# An antibody Fv against a Peptoniphilaceae relaxase/mobilization nuclease domain protein

Target sequence: MKSLSQDMENVNTINKYREIYKYHKKNPEDKQFAEEYYSELSVYKIAAKEILENYKKLPNTKEILSNLDKLQEKKNTLMQEYSSSKSTMDEFYKIRKNYGIYMDKEMER

Starting Fv, numbered sequentially along each of its heavy and light chains: VH: QVQLVQSGAEVKKPGASVKVSCETSGYPFKFYAVSWVRQAPGHGLEWMGWIRAIFDEINYAQKLQGRVTMTTDTSTSTAYMELRSLRSDDTAVYYCARLNMRTGSLDYWGQGTLVTVSS VL: DIQMTQSPSSVSASVGDRVTITCRASQGISNGLAWFQHKPGKAPKLLIYAASKLASGVPSRFSGSGSGTDFTLTISSLQPEDFATYYCQQYYSDPITFGQGTRLEIK

Here is the predicted structure of the unmutated complex.
């Protein structure tokens, strides 16, 4: 099991490079951009994969999607219980969902 | 189709400030650094610094630290360079150029903005 | 700071000539070097990056060579539109620095 420090570093990496990743996925024909940001895209993919692997015991994507309203309510409750300290669990669900969509497209190829 | 279009020439007195704009088109502005380079009459090219919007990254030439401010407006894809406390030796043509952060090349340039500092 | 010294400061040549311009860095810069063409009243134009790679849309008569501290720009057969000032630029380390320029004039 990876340390909490490593998980936070991976989440920070994902958040830092998210816009770069989204642009690349939307514009795969822009080869200059992909070359410019090759390292950042690679680090993003590694960090996202590690987060998904560390939290693969979470409910499957189907169950998470079917309970999105309940997850939003739980997010609000968790934020309240943990005072002003951020909760990383809601961020992990967002990252996992985005990464899962990406992996599904890659597998269809 | 990449274009960088700069604001017009300016005449300033010593001690004043100047702000030059660089409106870009034809590429995803937020992800590329804009570098500022100037050329004084009879001199070579002098690098002033660069700014990249995606990470709010700025790097000023040490010689100009404290006198220069670079900003961006991503909604208009425009970069700005402000130089304060102008001196006569700040008279130059000021260029913006797109910086490829991986290779360091300045692949597309604006047309230049003449700033004249005279009493 | 890494100083870039160009040689010669000016050169006179005829259309069709082979011209070489050199650039020396004050310390090693690997292949972190670019060449620019600059004509009066126009923006500089990138010719060569990574010491030897031709920029998009640049004629093949332009070539670059070298690594470390010594670099060369070569124009294999000079054309009328090639009369300009040429600058080398290092981007190996900040601050980015330029050579002082080489003026290429018609003989």
């Amino acid at each position: 099991m990876k340390s909490l420090s490593q998980d936070m570093e991976n989440v920070n990496t994902i958040n830092k490079y998210r816009e770069i990743y989204k642009y690349h996925k939307k514009n795969p024909e822009d080869k200059q951009f992909a070359e410019e940001y090759y390292s950042e895209l690679s680090v993003y993919k590694i960090a996202a994969k590690e987060i998904l692997e560390n939290y693969k015991k979470l409910p499957n994507t189907k169950e998470i999607l079917s309970n999105l309203d309940k997850l939003q309510e739980k997010k609000n409750t968790l934020m309240q219980e943990y005072s002003s300290s951020k909760s990383t669990m809601d961020e992990f669900y967002k990252i996992r969902k985005n990464y899962g969509i990406y992996m599904d497209k890659e597998m269809e190829r | 189709q990449v274009q960088l279009v700069q604001s017009g020439a300016e005449v300033k007195k010593p001690g004043a400030s100047v702000k030059v704009s660089c409106e870009t088109s034809g590429y995803p502005f937020k992800f590329y650094a804009v570098s500022w380079v100037r050329q004084a009459p009879g001199h070579g090219l002098e690098w002033m610094g660069w700014i990249r919007a995606i990470f709010d990254e700025i790097n000023y030439a040490q010689k100009l630290q404290g006198r220069v401010t670079m900003t961006t407006d991503t909604s208009t894809s425009t970069a700005y360079m402000e130089l304060r406390s102008l001196r006569s030796d700040d008279t130059a043509v000021y260029y913006c150029a797109r910086l490829n952060m991986r290779t360091g090349s300045l692949d597309y340039w604006g047309q230049g903005t003449l700033v004249t500092v005279s009493s | 700071d890494i100083q870039m010294t160009q040689s010669p400061s000016s050169v006179s040549a005829s259309v069709g000539d082979r011209v070489t311009i050199t650039c020396r860095a004050s310390q090693g810069i690997s292949n972190g070097l670019a060449w620019f063409q600059h004509k009066p009243g126009k923006a500089p134009k990138l010719l060569i990056y990574a010491a030897s790679k031709l920029a998009s849309g640049v004629p093949s008569r332009f070539s670059g060579s070298g690594s470390g501290t010594d670099f060369t720009l070569t124009i294999s057969s000079l054309q009328p539109e090639d009369f300009a000032t040429y600058y080398c630029q290092q981007y190996y380390s900040d601050p980015i620095t330029f050579g002082q320029g080489t003026r290429l004039e018609i003989k």

Every structure and binding effect described here was predicted by computation, not measured.

## 1. Heavy F55->V

The CDR-H2 edit heavy F55->V reduced predicted binding. The phenylalanine ring had rested against target K16, Y17 and I20, along one helix. With valine, the complex could not be modelled reliably, perhaps because so short a side chain could not span that patch. The starting design remained the running best.

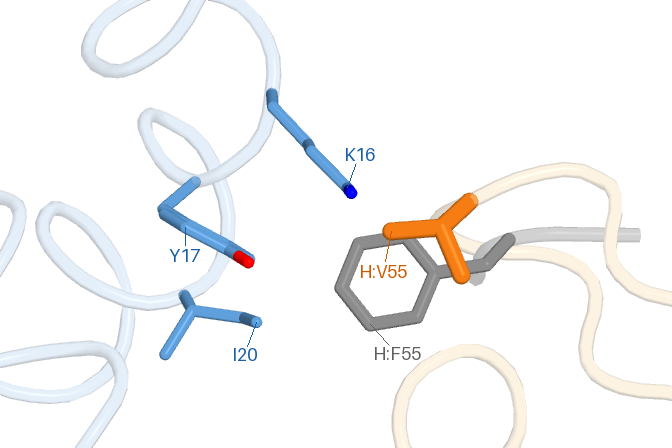
Heavy F55->V is shown with the old side chain in gray, the new one in orange, and target K16, Y17 and I20 in blue. Dashes in these pictures mark polar contacts in a single prediction; the text goes by what most predictions agree on, which may be fewer bonds.

## 2. Heavy P28->R

Heavy P28->R, in CDR-H1, gave a poorer predicted binder and was dropped. Proline had lain against target Y23, a common pairing of a rigid aliphatic ring with an aromatic one. The mutant's placement was uncertain, but a flexible, charged arginine would plausibly replace that contact poorly.

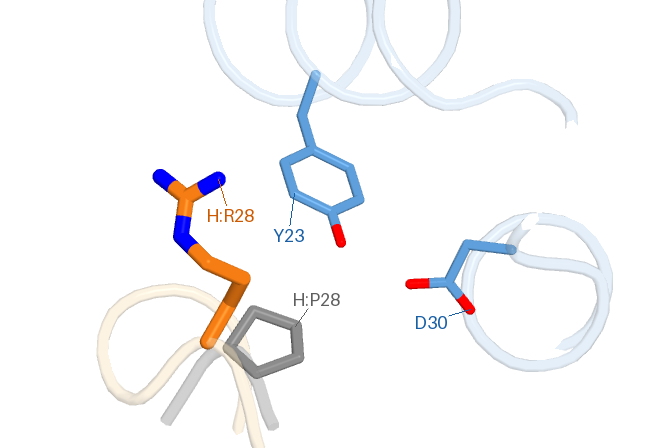
Heavy P28->R is shown with target Y23 and D30.

## 3. Heavy F31->P

The CDR-H1 mutant heavy F31->P underperformed in silico and was set aside. Phenylalanine had nestled among target E19, I20, Y23, F33 and Y37, while its backbone hydrogen-bonded to Y37. No dependable binding geometry emerged for the mutant. Proline removes the aromatic ring and restricts the backbone, and either effect could have been costly.

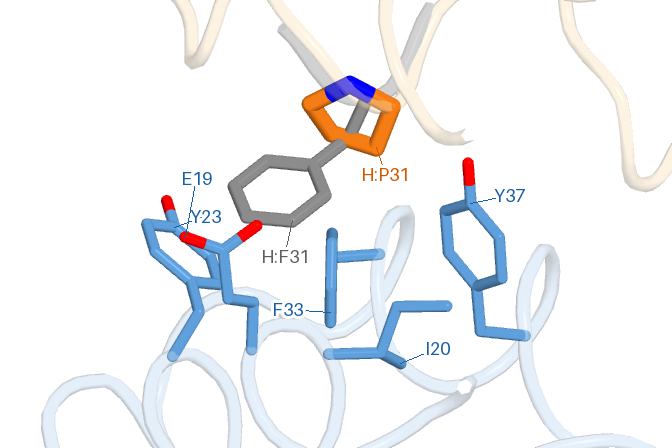
Heavy F31->P is superimposed on the earlier pose, beside target E19, I20, Y23, F33 and Y37.

## 4. Heavy K30->L

Predicted affinity decreased with heavy K30->L, also in CDR-H1. Lysine had formed a salt bridge with target E19, which an uncharged leucine cannot make. That loss was a likely cause, although the mutant's own contacts could not be established. The starting design was kept.

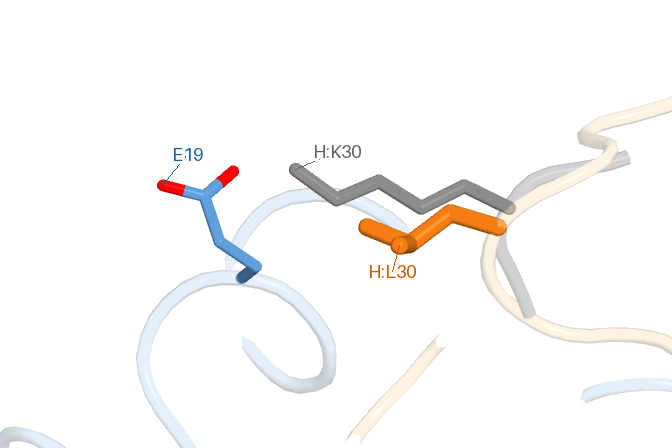
Heavy K30->L appears beside target E19.

## 5. Heavy Y32->W/T103->R

Heavy Y32->W/T103->R was a far better predicted binder and became the running best. In CDR-H1, tyrosine had only grazed target Q32 and F33, whereas the larger tryptophan pressed against target Q32 and E36. In CDR-H3, threonine had lacked a steady partner, whereas arginine formed a salt bridge with target E35.

The Fv also shifted on the target, and heavy R98 gained a hydrogen bond to target Q32. Broader packing and a positive charge facing an acidic stretch of helix may both have helped, but this mutant could not apportion the gain.

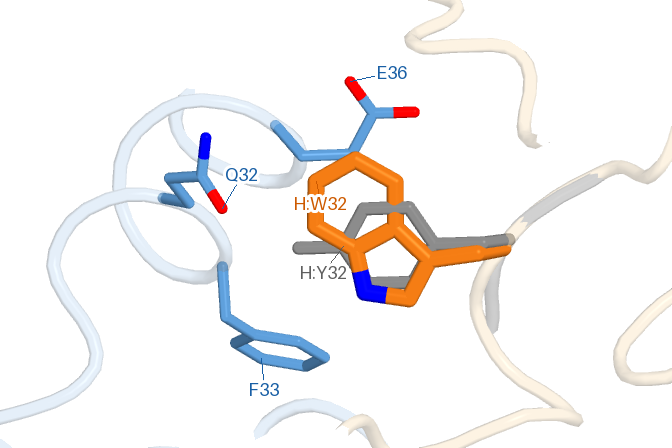
Heavy Y32->W is shown with target Q32, F33 and E36, the old binder superimposed on the new pose.

## 6. Heavy P28->L/R102->V

With heavy P28->L/R102->V, predicted binding was reduced, and neither edit was kept. Leucine in CDR-H1 still touched target Y23. Valine in CDR-H3 preserved arginine's packing against target E35 and E36 and its backbone hydrogen bond to E36, and also met target G100. The contacts therefore did not explain the result. Lost loop rigidity or lost positive charge near the glutamates remained possibilities.

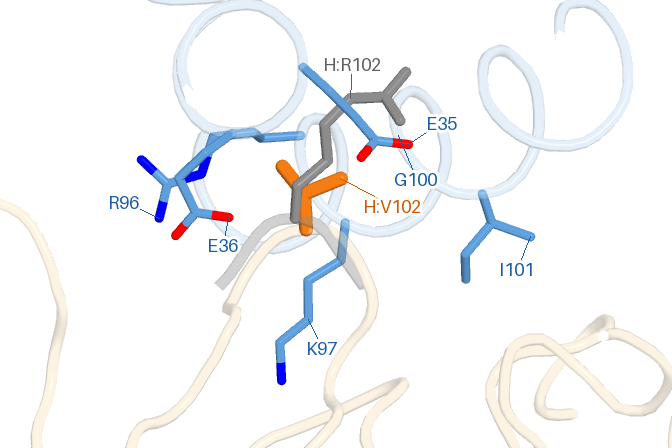
Heavy R102->V is shown with target residues including E35, E36 and G100, the old binder overlaid on the new pose.

## 7. Heavy M101->D

Predicted affinity decreased sharply with the CDR-H3 edit heavy M101->D, which was discarded. The backbone hydrogen bond to target E36 survived, but aspartate now brought its negative charge against that same glutamate. Repulsion was the likely cause. Elsewhere, heavy I54 moved from target E19 to I20, and heavy R52 gained a salt bridge with target E36 that apparently did not compensate.

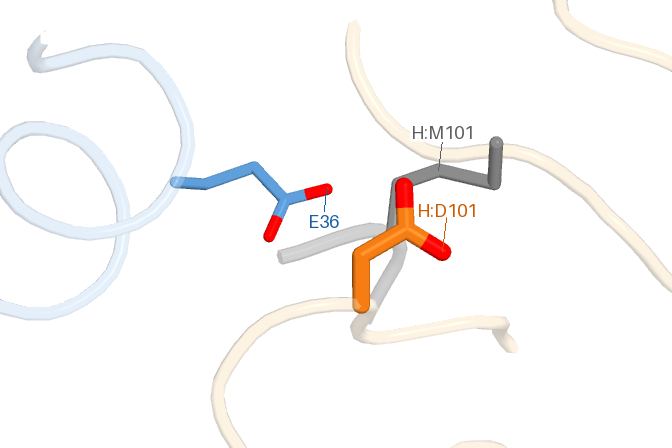
Heavy M101->D appears beside target E36.

## 8. Heavy R103->Y

Heavy R103->Y, in CDR-H3, underperformed the running best in silico. The salt bridge with target E35 gave way to glancing contacts with target E35 and G100. This suggested that arginine contributed through charge pairing, which a large neutral ring could not supply. Arginine was retained.

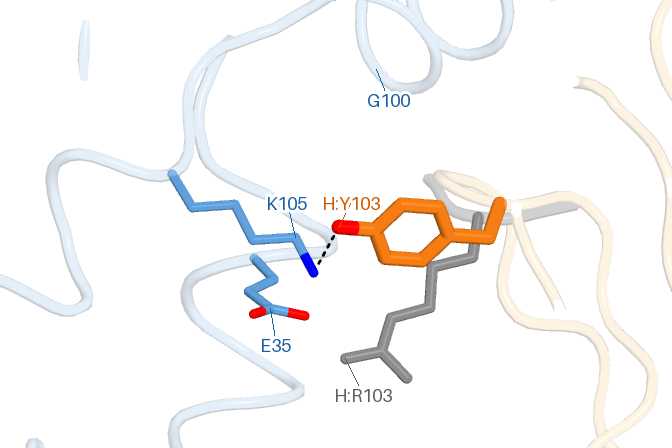
Heavy R103->Y is shown with target E35, G100 and K105, the old binder overlaid on the new pose.

## 9. Heavy R98->S

The edit heavy R98->S produced a much poorer predicted binder and was dropped. From the base of CDR-H3, arginine had hydrogen-bonded to target Q32; with serine, the Fv could not be placed with confidence. Serine was probably too short to bridge that distance, and arginine may also have supported the loop's shape.

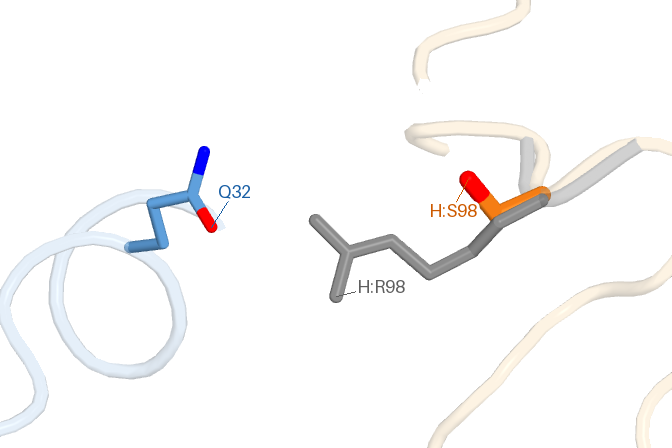
Heavy R98->S is superimposed on the earlier pose, beside target Q32.

## 10. Heavy F55->W

Predicted binding was essentially unchanged by heavy F55->W. Tryptophan kept the CDR-H2 contacts with target K16, Y17 and I20, reached target Y37, and hydrogen-bonded to the backbone of target K16. Neighbouring heavy I54 exchanged target E19 for I20. Taken with the valine mutant, this suggested that a phenyl ring already covered the useful surface. The running best kept phenylalanine.

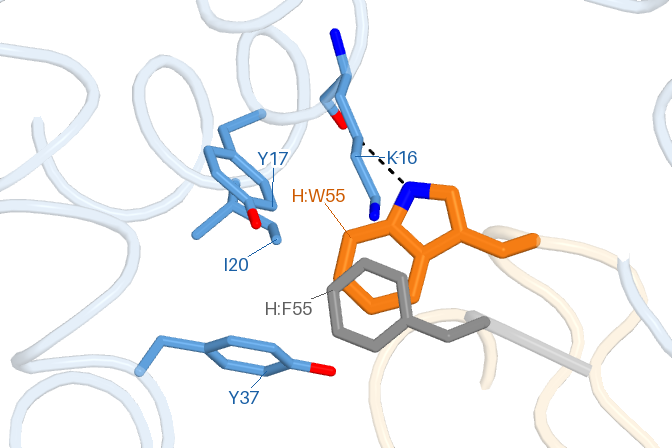
Heavy F55->W is shown with target K16, Y17, I20 and Y37.

## 11. Heavy M101->F

Predicted affinity increased with heavy M101->F, which joined the running best. Both methionine and phenylalanine hydrogen-bonded to target E36 through the backbone, so the contacts offered no explanation. The stiffer side chain may have steadied CDR-H3 while avoiding the negative charge that aspartate had introduced.

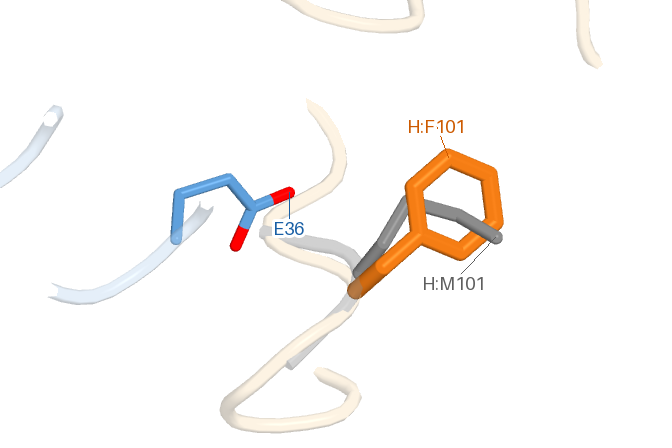
Heavy M101->F appears beside target E36.

## 12. Heavy F31->Y/N100->R

Heavy F31->Y/N100->R was a poorer predicted binder and was not carried forward. In CDR-H1, tyrosine kept most of phenylalanine's contacts and added a hydrogen bond to target E19, but lost target I20. In CDR-H3, asparagine had merely brushed target E36, while arginine lay against target Q32 and formed a salt bridge with target E35.

New polar contacts thus did not ensure a predicted gain. The hydroxyl may have suited a largely hydrophobic site poorly, or arginine may have crowded its loop; neither edit was tested alone.

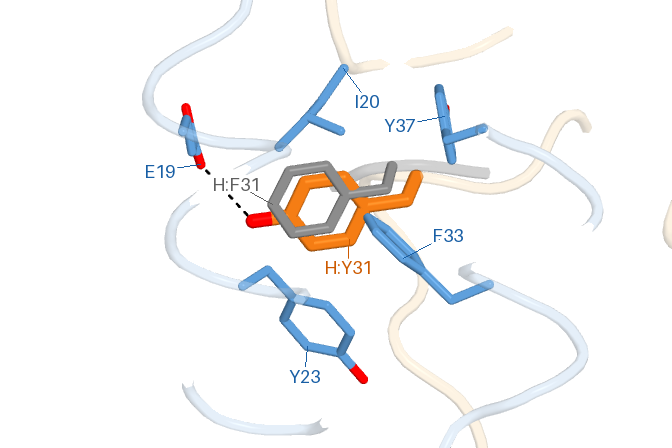
Heavy F31->Y is shown among target E19, I20, Y23, F33 and Y37.

## 13. Heavy F31->H

Heavy F31->H greatly reduced predicted binding, so phenylalanine stayed in CDR-H1. Histidine still touched target I20, Y23 and F33 and kept the backbone hydrogen bond to target Y37. It also hydrogen-bonded to the backbone of target E19, but packing against E19 and Y37 was lost and the Fv shifted. A smaller, more polar ring probably filled this site less well.

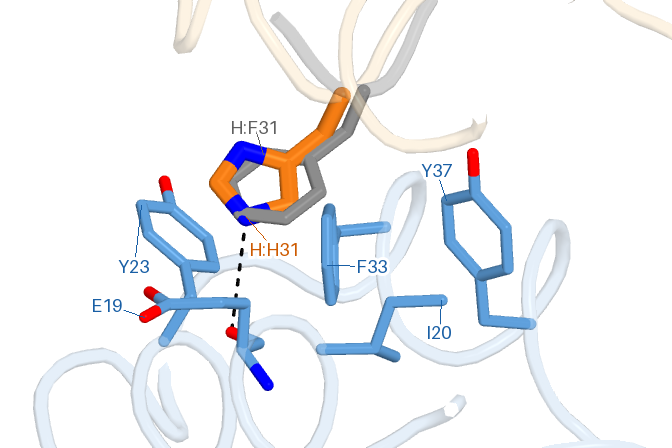
Heavy F31->H is shown among target E19, I20, Y23, F33 and Y37.

## 14. Heavy I54->V/F101->M

The mutant heavy I54->V/F101->M underperformed in silico, leaving the running best as it was. Isoleucine in CDR-H2 had leaned on target I20, whereas the shorter valine only skimmed target E19 and Y37, and heavy F55 picked up target Y37. Methionine in CDR-H3 kept the backbone hydrogen bond to target E36. Because it reversed the edit of mutant 11, it probably contributed to the decline; valine's share was unknown.

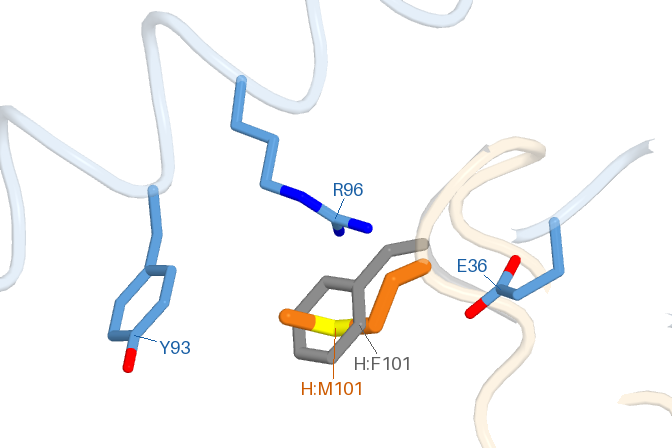
Heavy F101->M is shown with target E36, Y93 and R96, the old binder superimposed on the new pose.

## 15. Heavy N100->S

Heavy N100->S, in CDR-H3, outperformed the running best in silico and replaced it. Where asparagine had made only marginal contact with target E36, serine formed a hydrogen bond. The Fv shifted, and heavy Y108 gained a hydrogen bond to target Q32. A compact hydroxyl side chain may have let the loop settle more favorably against the helix.

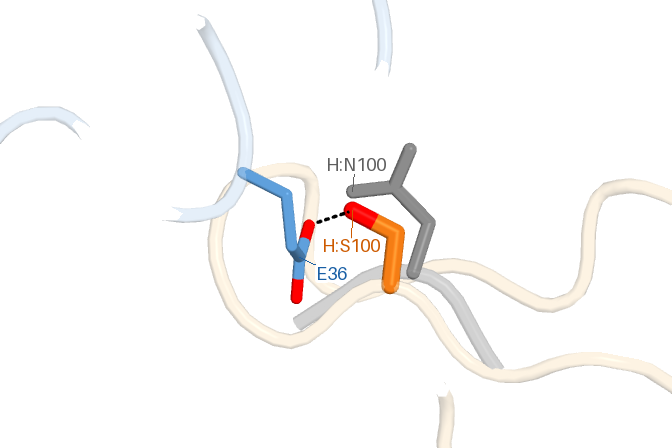
Heavy N100->S appears beside target E36.

## 16. Heavy R102->P/D107->Y

Predicted affinity decreased steeply with the CDR-H3 pair heavy R102->P/D107->Y, and both edits were discarded. Arginine had lain along target E35 and E36 and hydrogen-bonded to target S39, whereas proline made no lasting contact. Neither residue at heavy position 107 engaged the target steadily. Losing arginine's contacts was the most visible explanation, but either edit could have distorted the loop.

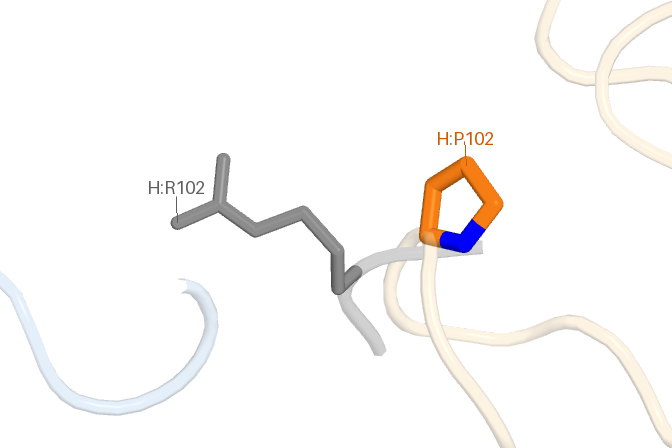
Heavy R102->P is shown with the old binder overlaid on the new pose and no target residue near enough to draw.

## What the target favored

The best design overall was mutant 15, carrying heavy Y32->W/N100->S/M101->F/T103->R and an unchanged light chain. It was a far better predicted binder than the starting design, and its interface was modelled with confidence.

Final sequence: VH: QVQLVQSGAEVKKPGASVKVSCETSGYPFKFWAVSWVRQAPGHGLEWMGWIRAIFDEINYAQKLQGRVTMTTDTSTSTAYMELRSLRSDDTAVYYCARLSFRRGSLDYWGQGTLVTVSS VL: DIQMTQSPSSVSASVGDRVTITCRASQGISNGLAWFQHKPGKAPKLLIYAASKLASGVPSRFSGSGSGTDFTLTISSLQPEDFATYYCQQYYSDPITFGQGTRLEIK

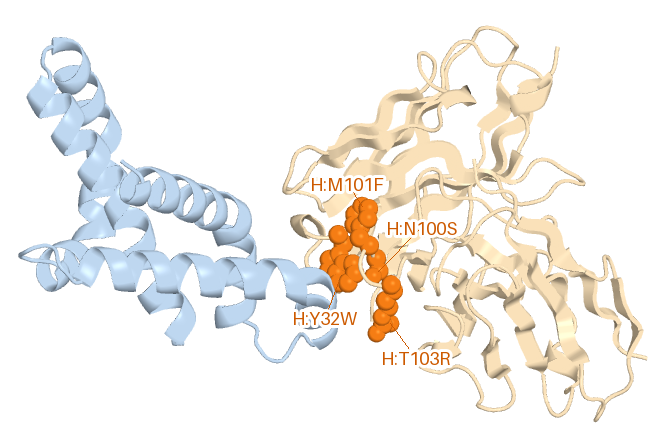
The final complex is shown with the target in pale blue, the binder in pale orange, and side chains that differ from the start as orange spheres.

The heavy chain carried the modelled interface across two kinds of surface. On the hydrophobic patch around target Y17, I20, Y23, F33 and Y37, the predictions favored phenylalanine at heavy 31 and a large aromatic ring, phenylalanine or tryptophan, at heavy 55. Heavy P28 and I54 completed the packing, and heavy K30 paired with target E19 at the edge.

On the polar, acidic stretch of target Q32, E35 and E36, they favored positive charge and hydrogen-bond donors: arginine at heavy 98 and 103, and serine at heavy 100. At heavy 101, whose backbone met target E36, phenylalanine was preferred. Heavy W32 and R102 also lay against this stretch, although their value was tested only in paired edits.

The predictions argued most strongly against a negative charge beside target E36, a small polar ring at heavy 31, and shortening heavy R98. They also discouraged a small side chain at heavy 55, loss of charge at heavy 30 or 103, arginine at heavy 28, and proline at heavy 31 and possibly 102.